Q: The target is Protein NATD1 from Pristionchus, possibly a single domain of it.

Target sequence: MSVAARVEHIRKSMQFVIKLGGSIPDAHLAYKPVAGNEKVLDFYHTFVPKEAGGKGLAKVLVEAGFKYAGDEGLKVRPTCSYIAKFVEKGATPEQIKVVEDSFKPKL

Starting antibody Fv, numbered sequentially along each chain: VH: EVQLQESGPGLVQPSQSLSITCTVSGFSDDIDEDHWVRQSPGKGLEWLGVIDWDGDKYYNAAFISRLSISKDNSKSQVFFKMNSLQTNDTAIYFCVRSNDFWDGMLYWGQGTLVTVSA VL: DVLMTQTPLSLPVSLGDQASISCRSSQTDLYEFLNKFIEWYLQKPGQSPKLLIYKASDRASGVPDRFSGSGSGTDFTLKISRVEAADLGVYYCFQRLILPLTFGGGTKLEIK

Co-folded model of the target and the binder:
Amino acid sequence: MSVAARVEHIRKSMQFVIKLGGSIPDAHLAYKPVAGNEKVLDFYHTFVPKEAGGKGLAKVLVEAGFKYAGDEGLKVRPTCSYIAKFVEKGATPEQIKVVEDSFKPKL
Amino acid sequence: EVQLQESGPGLVQPSQSLSITCTVSGFSDDIDEDHWVRQSPGKGLEWLGVIDWDGDKYYNAAFISRLSISKDNSKSQVFFKMNSLQTNDTAIYFCVRSNDFWDGMLYWGQGTLVTVSA
Amino acid sequence: DVLMTQTPLSLPVSLGDQASISCRSSQTDLYEFLNKFIEWYLQKPGQSPKLLIYKASDRASGVPDRFSGSGSGTDFTLKISRVEAADLGVYYCFQRLILPLTFGGGTKLEIK
Repeated sequence: MSVAARVEHIRKSMQFVIKLGGSIPDAHLAYKPVAGNEKVLDFYHTFVPKEAGGKGLAKVLVEAGFKYAGDEGLKVRPTCSYIAKFVEKGATPEQIKVVEDSFKPKL
Repeated sequence: EVQLQESGPGLVQPSQSLSITCTVSGFSDDIDEDHWVRQSPGKGLEWLGVIDWDGDKYYNAAFISRLSISKDNSKSQVFFKMNSLQTNDTAIYFCVRSNDFWDGMLYWGQGTLVTVSA
Repeated sequence: DVLMTQTPLSLPVSLGDQASISCRSSQTDLYEFLNKFIEWYLQKPGQSPKLLIYKASDRASGVPDRFSGSGSGTDFTLKISRVEAADLGVYYCFQRLILPLTFGGGTKLEIK
């Protein structure tokens, strides 16, 4: 089973969620549509509980969110500090294509 | 190329504190996750803790009561302090930096031996 | 804590042999994610560990293709297709999914 299949996209709450089981809080990525431009999603928050090893699950969530946005013809505005850093340092060329043009890293 | 060098005391008496400075040189604008790992004959490799790029700290629970990790980005230094050392804390202590976003711990210091002996 | 159990503890080989090292995780709740967080390290005598494999199967830069990693769930394997003298040393698996991050106990690859 792929890691992407474990990420739940809860559209009602505009979150991508990984359930960690037991009493451990969920890890999640929260987004909202940009006011005045429903084709752009503001990825504004990531949370990974302390029980997980650092921020590795945040990368899983971000990749799922970028895949969703790409598949739907949407752009990502990365205002979450972790996601902004991911775009700057860790995103693939395909993932960078999904970033809203004004937020793309300088090449 | 990124290089890490530990500087520590070598010999420490029981119940004293250990301070190690890791100096990072070479080009690095990656995600700065700096780990501390030790190696001993009895326990093998043990992960002790990490300080990430935004300053968040995560410690191995077995050490959290006596361990402090901090850094000074202006000096390219990472600091390790552990209190109340005992003889079973004798080990080689490594500072370790991740390169790239979670692609593994590529950069290791050479390690510094710390001997705890009365 | 997540226990990483390596087998065998010692693996005597002749040069040119294939070698296979196993690593099993005690993690039961998050094992679908574990393969993205498995790494393999080689430590030669007197040296620091060096990264060979990350994400269970991706080779680090400069690592020859005779090294391959595989596995999913809780079971992971490192294979060396043709052992060379430079490959001798102690191999460690490592998980970075759940705190504390943990190493396996090591497998010493040595000449018969």

A: All structures and binding outcomes here are computational predictions, and none has been measured.

Q: The first trial changes heavy-chain F to L at position 101, with light-chain D to E at 29 and L to Y at 97. What happens?

A: Predicted affinity falls sharply, and no reliable pose emerges. In the starting design, heavy-chain F101 in CDR-H3 lies against target Y82, K85, F86 and G90, and light-chain L97 against target L57. Light-chain D29 has no stable contact. Disturbing the packing may be costly, but the edits cannot be separated. The starting design remains the template.

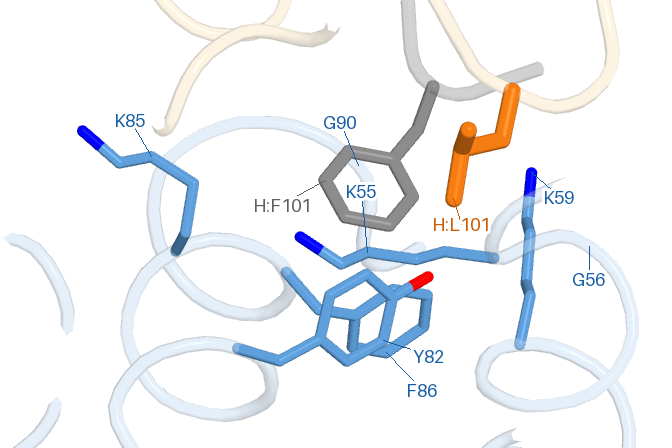
Heavy-chain F to L at 101 near target Y82, K85 and F86, with the old side chain gray, the new orange and target residues blue. Throughout, dashed lines are the polar contacts of just the one model drawn; the discussion ignores those that don't recur across predictions.

Q: What about heavy-chain D to P at 29, I to G at 31, and D to I at both 52 and 54?

A: Predicted affinity is far lower, with no dependable pose. The template's heavy-chain D29 and I31 meet target K89, while D52 and D54 in CDR-H2 form salt bridges with target K55. Isoleucine cannot pair with lysine's charge, and glycine has no side chain to pack, which plausibly contributes.

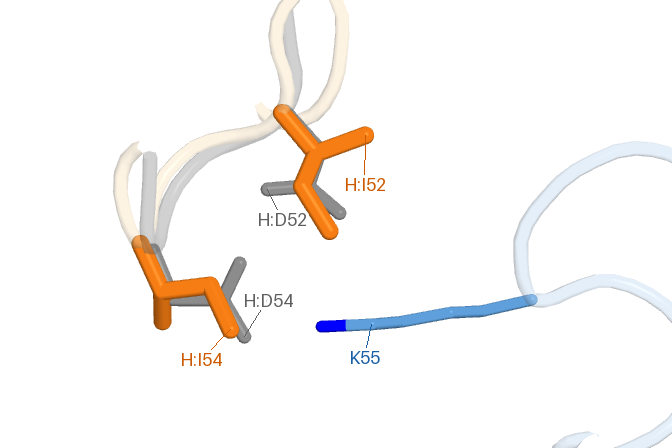
Heavy-chain D to I at 52 and 54, overlaid on the earlier pose beside target K55.

Q: And heavy-chain I to V at 31 and D to I at 54, with light-chain L to D at 97?

A: The set is computed to be strongly unfavorable, leaving the pose uncertain. It shortens a side chain resting on target K85 and K89, removes an acid from target K55, and puts a charge where leucine met target L57. The last two look like poor chemical matches.

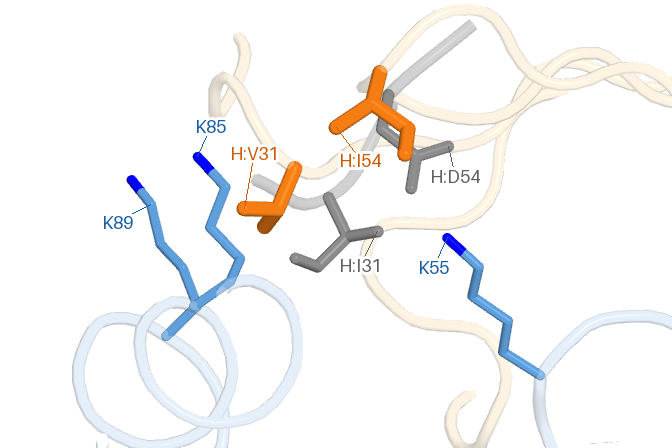
Heavy-chain I to V at 31 and D to I at 54, overlaid on the earlier pose near target K55, K85 and K89.

Q: Suppose heavy-chain D becomes Q at 30 and F becomes Y at 101, while light-chain L becomes S at 30?

A: Predicted affinity falls. Heavy-chain Y101 keeps none of phenylalanine's steady contacts, perhaps because its hydroxyl fits poorly there. Heavy-chain position 30 loses a faint contact with target K89, and light-chain position 30 trades a faint one with target R6 for another with L20.

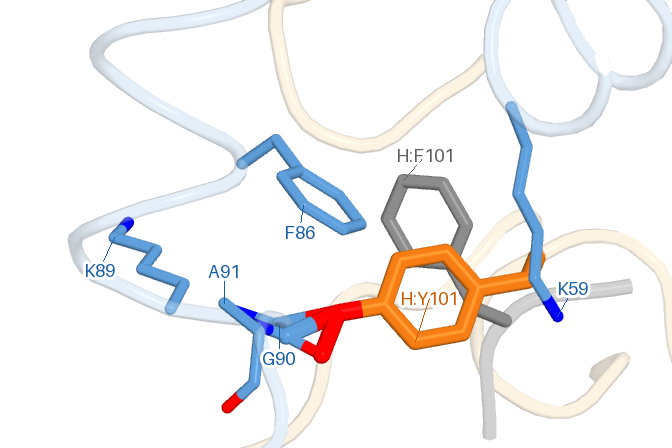
Heavy-chain F to Y at 101 near target K59, F86 and K89, with the old binder overlaid on the new pose.

Q: What does light-chain K to L at position 36 do?

A: Predicted affinity rises greatly. The lysine in CDR-L1 has no stable target contact, whereas leucine nestles against target V3 and V60. A nonpolar side chain probably suits these valines better than a charged one. Light-chain E32 also gains a backbone hydrogen bond with target R6, though light-chain F37 loses target V60. This becomes the template.

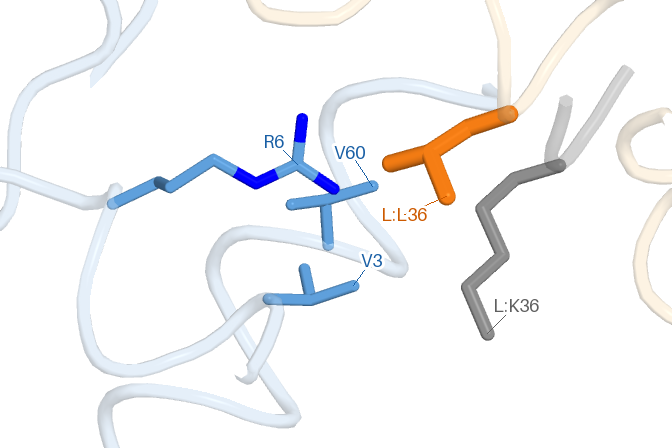
Light-chain K to L at 36 beside target V3, R6 and V60.

Q: How about light-chain L to N at 99?

A: Predicted affinity is essentially unchanged. Both residues at this CDR-L3 position hydrogen-bond to target E51, backbone to backbone. Asparagine gives up packing on target A52 and G53 but bonds to the backbone of target K50, apparently an even trade. The edit is not kept.

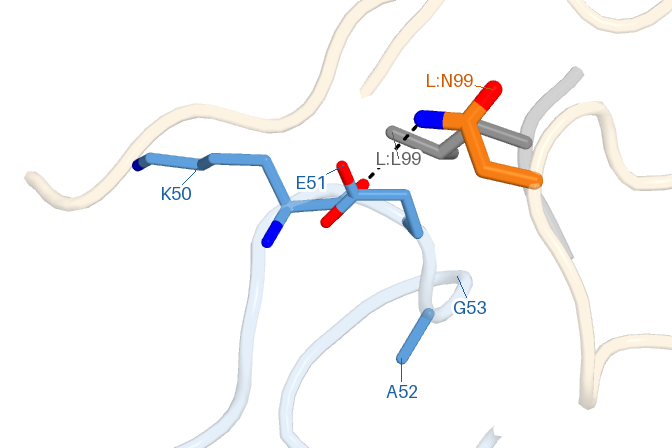
Light-chain L to N at 99 along target K50, E51, A52 and G53.

Q: And light-chain L to P at 101?

A: Predicted affinity is lower. Either residue only grazes target G53. Light-chain F33 loses target V7 while other contacts appear, so the contacts offer no clear explanation.

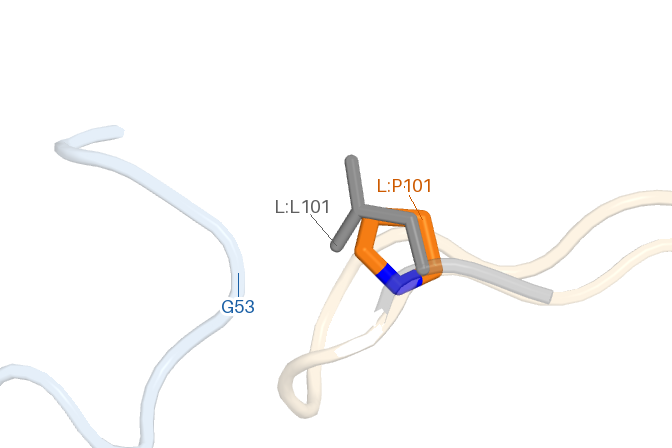
Light-chain L to P at 101 near target G53.

Q: What follows from heavy-chain D to S at 56, with light-chain E to D at 32 and L to V at 97?

A: Predicted affinity falls steeply. Heavy-chain position 56 loses its salt bridge with target K55. Light-chain D32 touches target R6 without the earlier hydrogen bond, and light-chain V97 still meets target L57 but loses a backbone bond to target G53. These polar losses may add up.

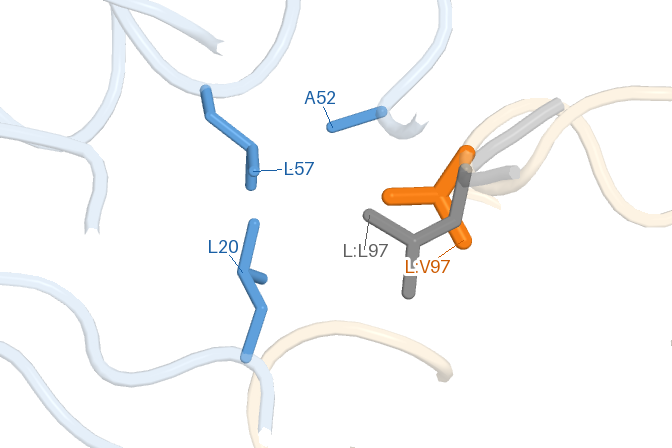
Light-chain L to V at 97 near target L20, A52 and L57.

Q: What about light-chain I to L at 98?

A: It is computed to be unfavorable. Isoleucine brushes target I24 and E51 through G53, while leucine brushes only the latter stretch. Neighboring light-chain L99 stops packing on target E51, so the cost may be indirect.

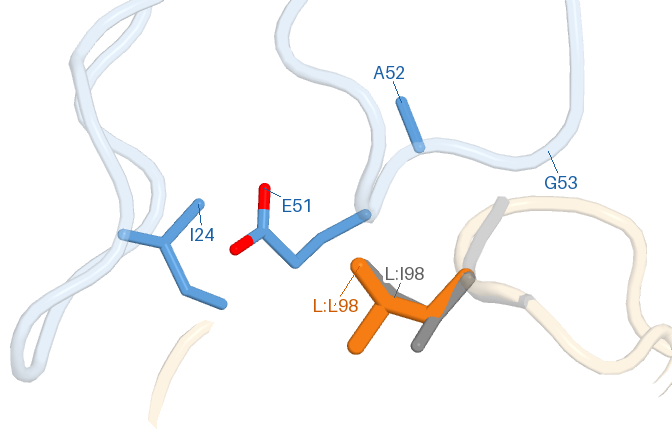
Light-chain I to L at 98 near target I24, E51, A52 and G53.

Q: Take heavy-chain D to E at 54 and D to P at 56, with light-chain E to Q at 32 and L to M at 97.

A: Predicted affinity is much lower. Heavy-chain E54 preserves its salt bridge with target K55, but P56 cannot form one. Light-chain Q32 loses the hydrogen bond with target R6, and light-chain M97 loses both target L57 and the bond to G53. Any of these losses could matter.

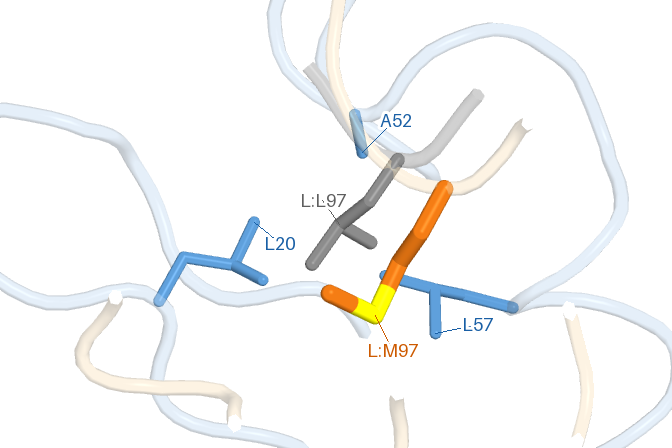
Light-chain L to M at 97 near target L20, A52 and L57.

Q: How does the light chain fare with F to L at 33, R to S at 96, I to L at 98 and L to F at 101?

A: Predicted affinity falls a long way, and the pose shifts. Light-chain L33 keeps target R6 and reaches L20, but loses V7, I18 and V60. Light-chain S96 grazes target K55, L98 packs on target I24 and E51, and the bulkier F101 meets target G54 and K55. Heavy-chain D29 and D30 lose their salt bridges, possibly a cost of the shift.

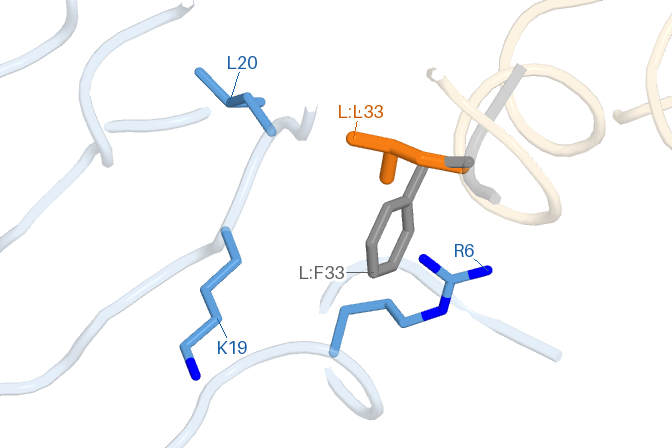
Light-chain F to L at 33 near target R6, K19 and L20, with the old binder overlaid on the new pose.

Q: And light-chain F to L at 33, I to L at 98 and L to N at 99?

A: Predicted affinity rises. Light-chain L33 packs only on target R6, L98 makes just faint contacts, and N99 bonds to the backbone of target K50. Heavy-chain D56 and Y58 gain packing on target K55, which may help. Neither the edit at 98 nor that at 99 helps alone, so the gain may depend on the combination. All three enter the template.

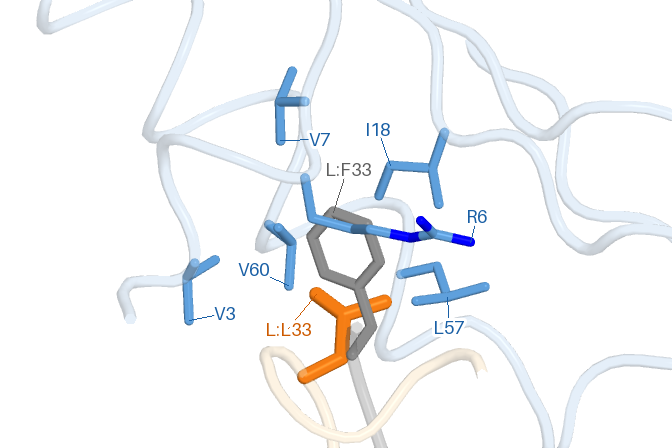
Light-chain F to L at 33 among target R6, V7, I18 and V60.

Q: What comes of light-chain Y to T at 31, L to F at 36 and L to A at 97?

A: Predicted affinity is lower. Light-chain F36 touches target V60 as well as V3, but T31 loses target M1, and A97 loses target L57 while keeping its backbone bond. The two smaller side chains may give up more than phenylalanine adds.

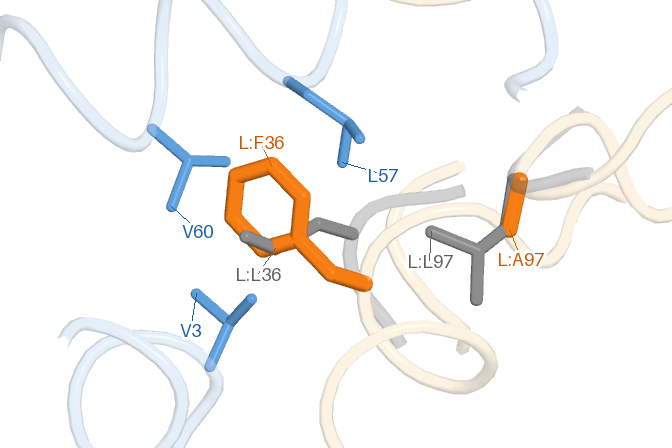
Light-chain L to F at 36 and L to A at 97 near target V3, L57 and V60.

Q: Consider heavy-chain I to V at 31 and D to A at 100, with light-chain R to S at 96 and L to P at 101.

A: Together they are computed to be favorable. Heavy-chain V31 retains target K85 and K89, and A100 lightly touches target Y82, where aspartate had no steady contact. Light-chain S96 and P101 stay near target G53. Elsewhere, light-chain D29 gains a salt bridge with target R6, which may contribute, though no single edit can be credited. The template takes all four.

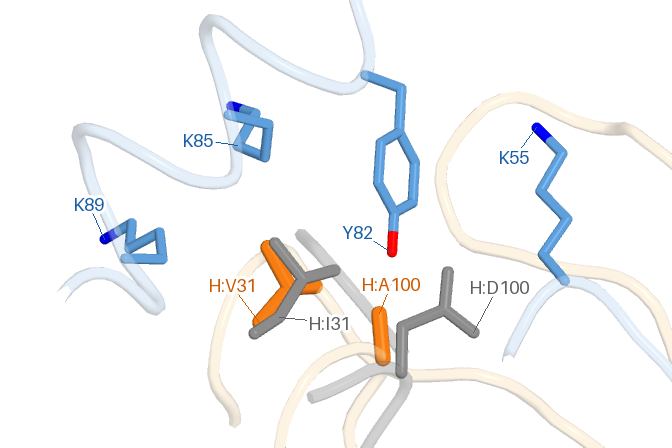
Heavy-chain I to V at 31 and D to A at 100 near target Y82, K85 and K89.

Q: What about heavy-chain F to M at 101, with light-chain L to A at 30, L to I at 97 and L to H at 98?

A: Predicted affinity falls sharply. Heavy-chain M101 keeps most of the ring's contacts but loses target K89, and light-chain A30 loses target R6 and L20. Light-chain I97 keeps its backbone bond, and H98 remains marginal. Heavy-chain D56 also loses its salt bridge with target K55, so the damage appears spread out.

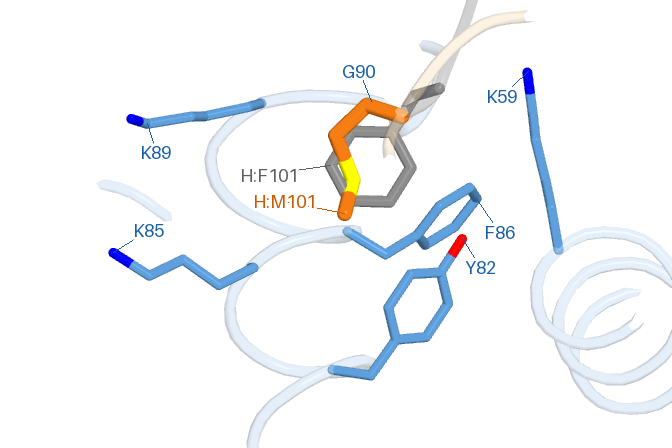
Heavy-chain F to M at 101 among target Y82, K85, F86 and K89.

Q: And heavy-chain D to W at 29, with light-chain Y to I at 31 and F to Y at 37?

A: The combination is computed to be unfavorable. Light-chain Y37 adds hydrogen bonds to the backbone of target G56 and L57. However, heavy-chain W29 forfeits the salt bridge with target K89, and light-chain I31 loses target M1, which may outweigh the gain.

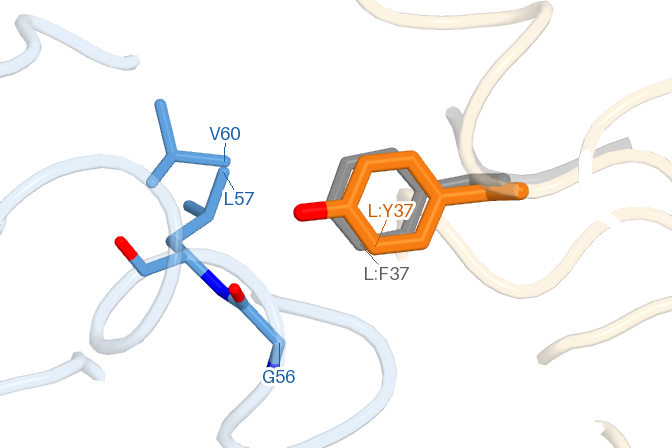
Light-chain F to Y at 37 beside target G56, L57 and V60.

Q: How about heavy-chain F to I at 101, with light-chain L to M at 30 and L to R at 97?

A: Predicted affinity is far lower, with no trustworthy pose. The edits remove the ring lying on target Y82 and F86, alter a contact with target R6 and L20, and bring a long, charged side chain near target G53. Which matters most is unresolved.

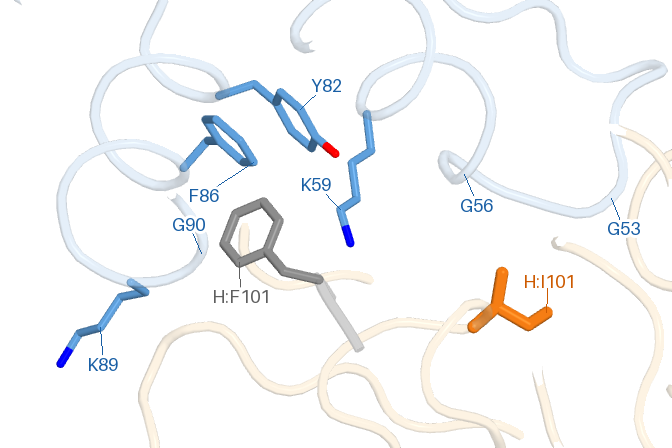
Heavy-chain F to I at 101, overlaid on the earlier pose near target Y82, F86 and K89.

Q: What happens with light-chain L to Y at 30, E to K at 32, L to V at 36 and L to G at 98?

A: Predicted affinity falls heavily. Light-chain Y30 bonds to the backbone of target K19, V36 keeps target V3, and G98 only grazes target G53. But light-chain K32 reverses a charge beside target R6, and the salt bridges from both light-chain positions 29 and 32 disappear, a likely contributor.

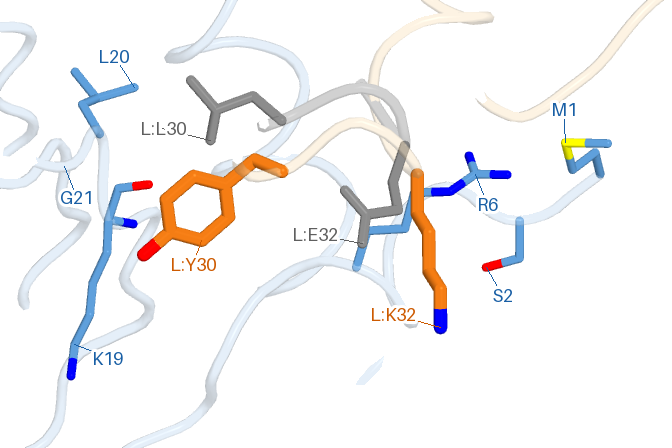
Light-chain L to Y at 30 and E to K at 32 near target R6, K19 and L20.

Q: Which design is best overall?

A: The last template, whose predicted affinity is far higher than the starting design's, with a confidently modelled interface. It carries heavy-chain V31 and A100, and light-chain L33, L36, S96, L98, N99 and P101.

Its sequence: VH: EVQLQESGPGLVQPSQSLSITCTVSGFSDDVDEDHWVRQSPGKGLEWLGVIDWDGDKYYNAAFISRLSISKDNSKSQVFFKMNSLQTNDTAIYFCVRSNAFWDGMLYWGQGTLVTVSA VL: DVLMTQTPLSLPVSLGDQASISCRSSQTDLYELLNLFIEWYLQKPGQSPKLLIYKASDRASGVPDRFSGSGSGTDFTLKISRVEAADLGVYYCFQSLLNPPTFGGGTKLEIK

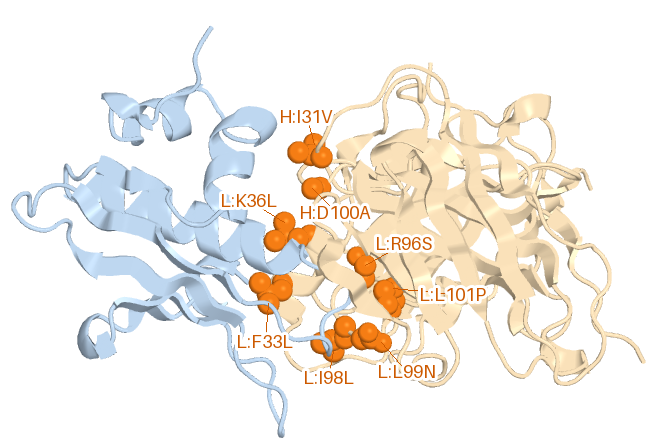
The whole final complex, with the target pale blue, the binder pale orange and side chains differing from the start as orange spheres.

Q: What does this target want from a binder?

A: The predictions favor acids facing its basic residues: heavy-chain D52, D54 and D56 around target K55, heavy-chain D29 and D30 by target K89, and light-chain D29 and E32 at target R6. They favor nonpolar packing from heavy-chain F101 on target Y82 and F86, and from light-chain L36 on target V3, the clearest single gain. Light-chain L30 and Y31 cover target L20 and M1, while light-chain L97 and N99 hydrogen-bond to the target backbone at G53, K50 and E51.

They disfavor lysine at light-chain position 36, removing or reversing the charges at target K55 and R6, and replacing heavy-chain F101 or light-chain L97. Apart from position 36, those cautions rest on combined edits, so each individual cost remains uncertain.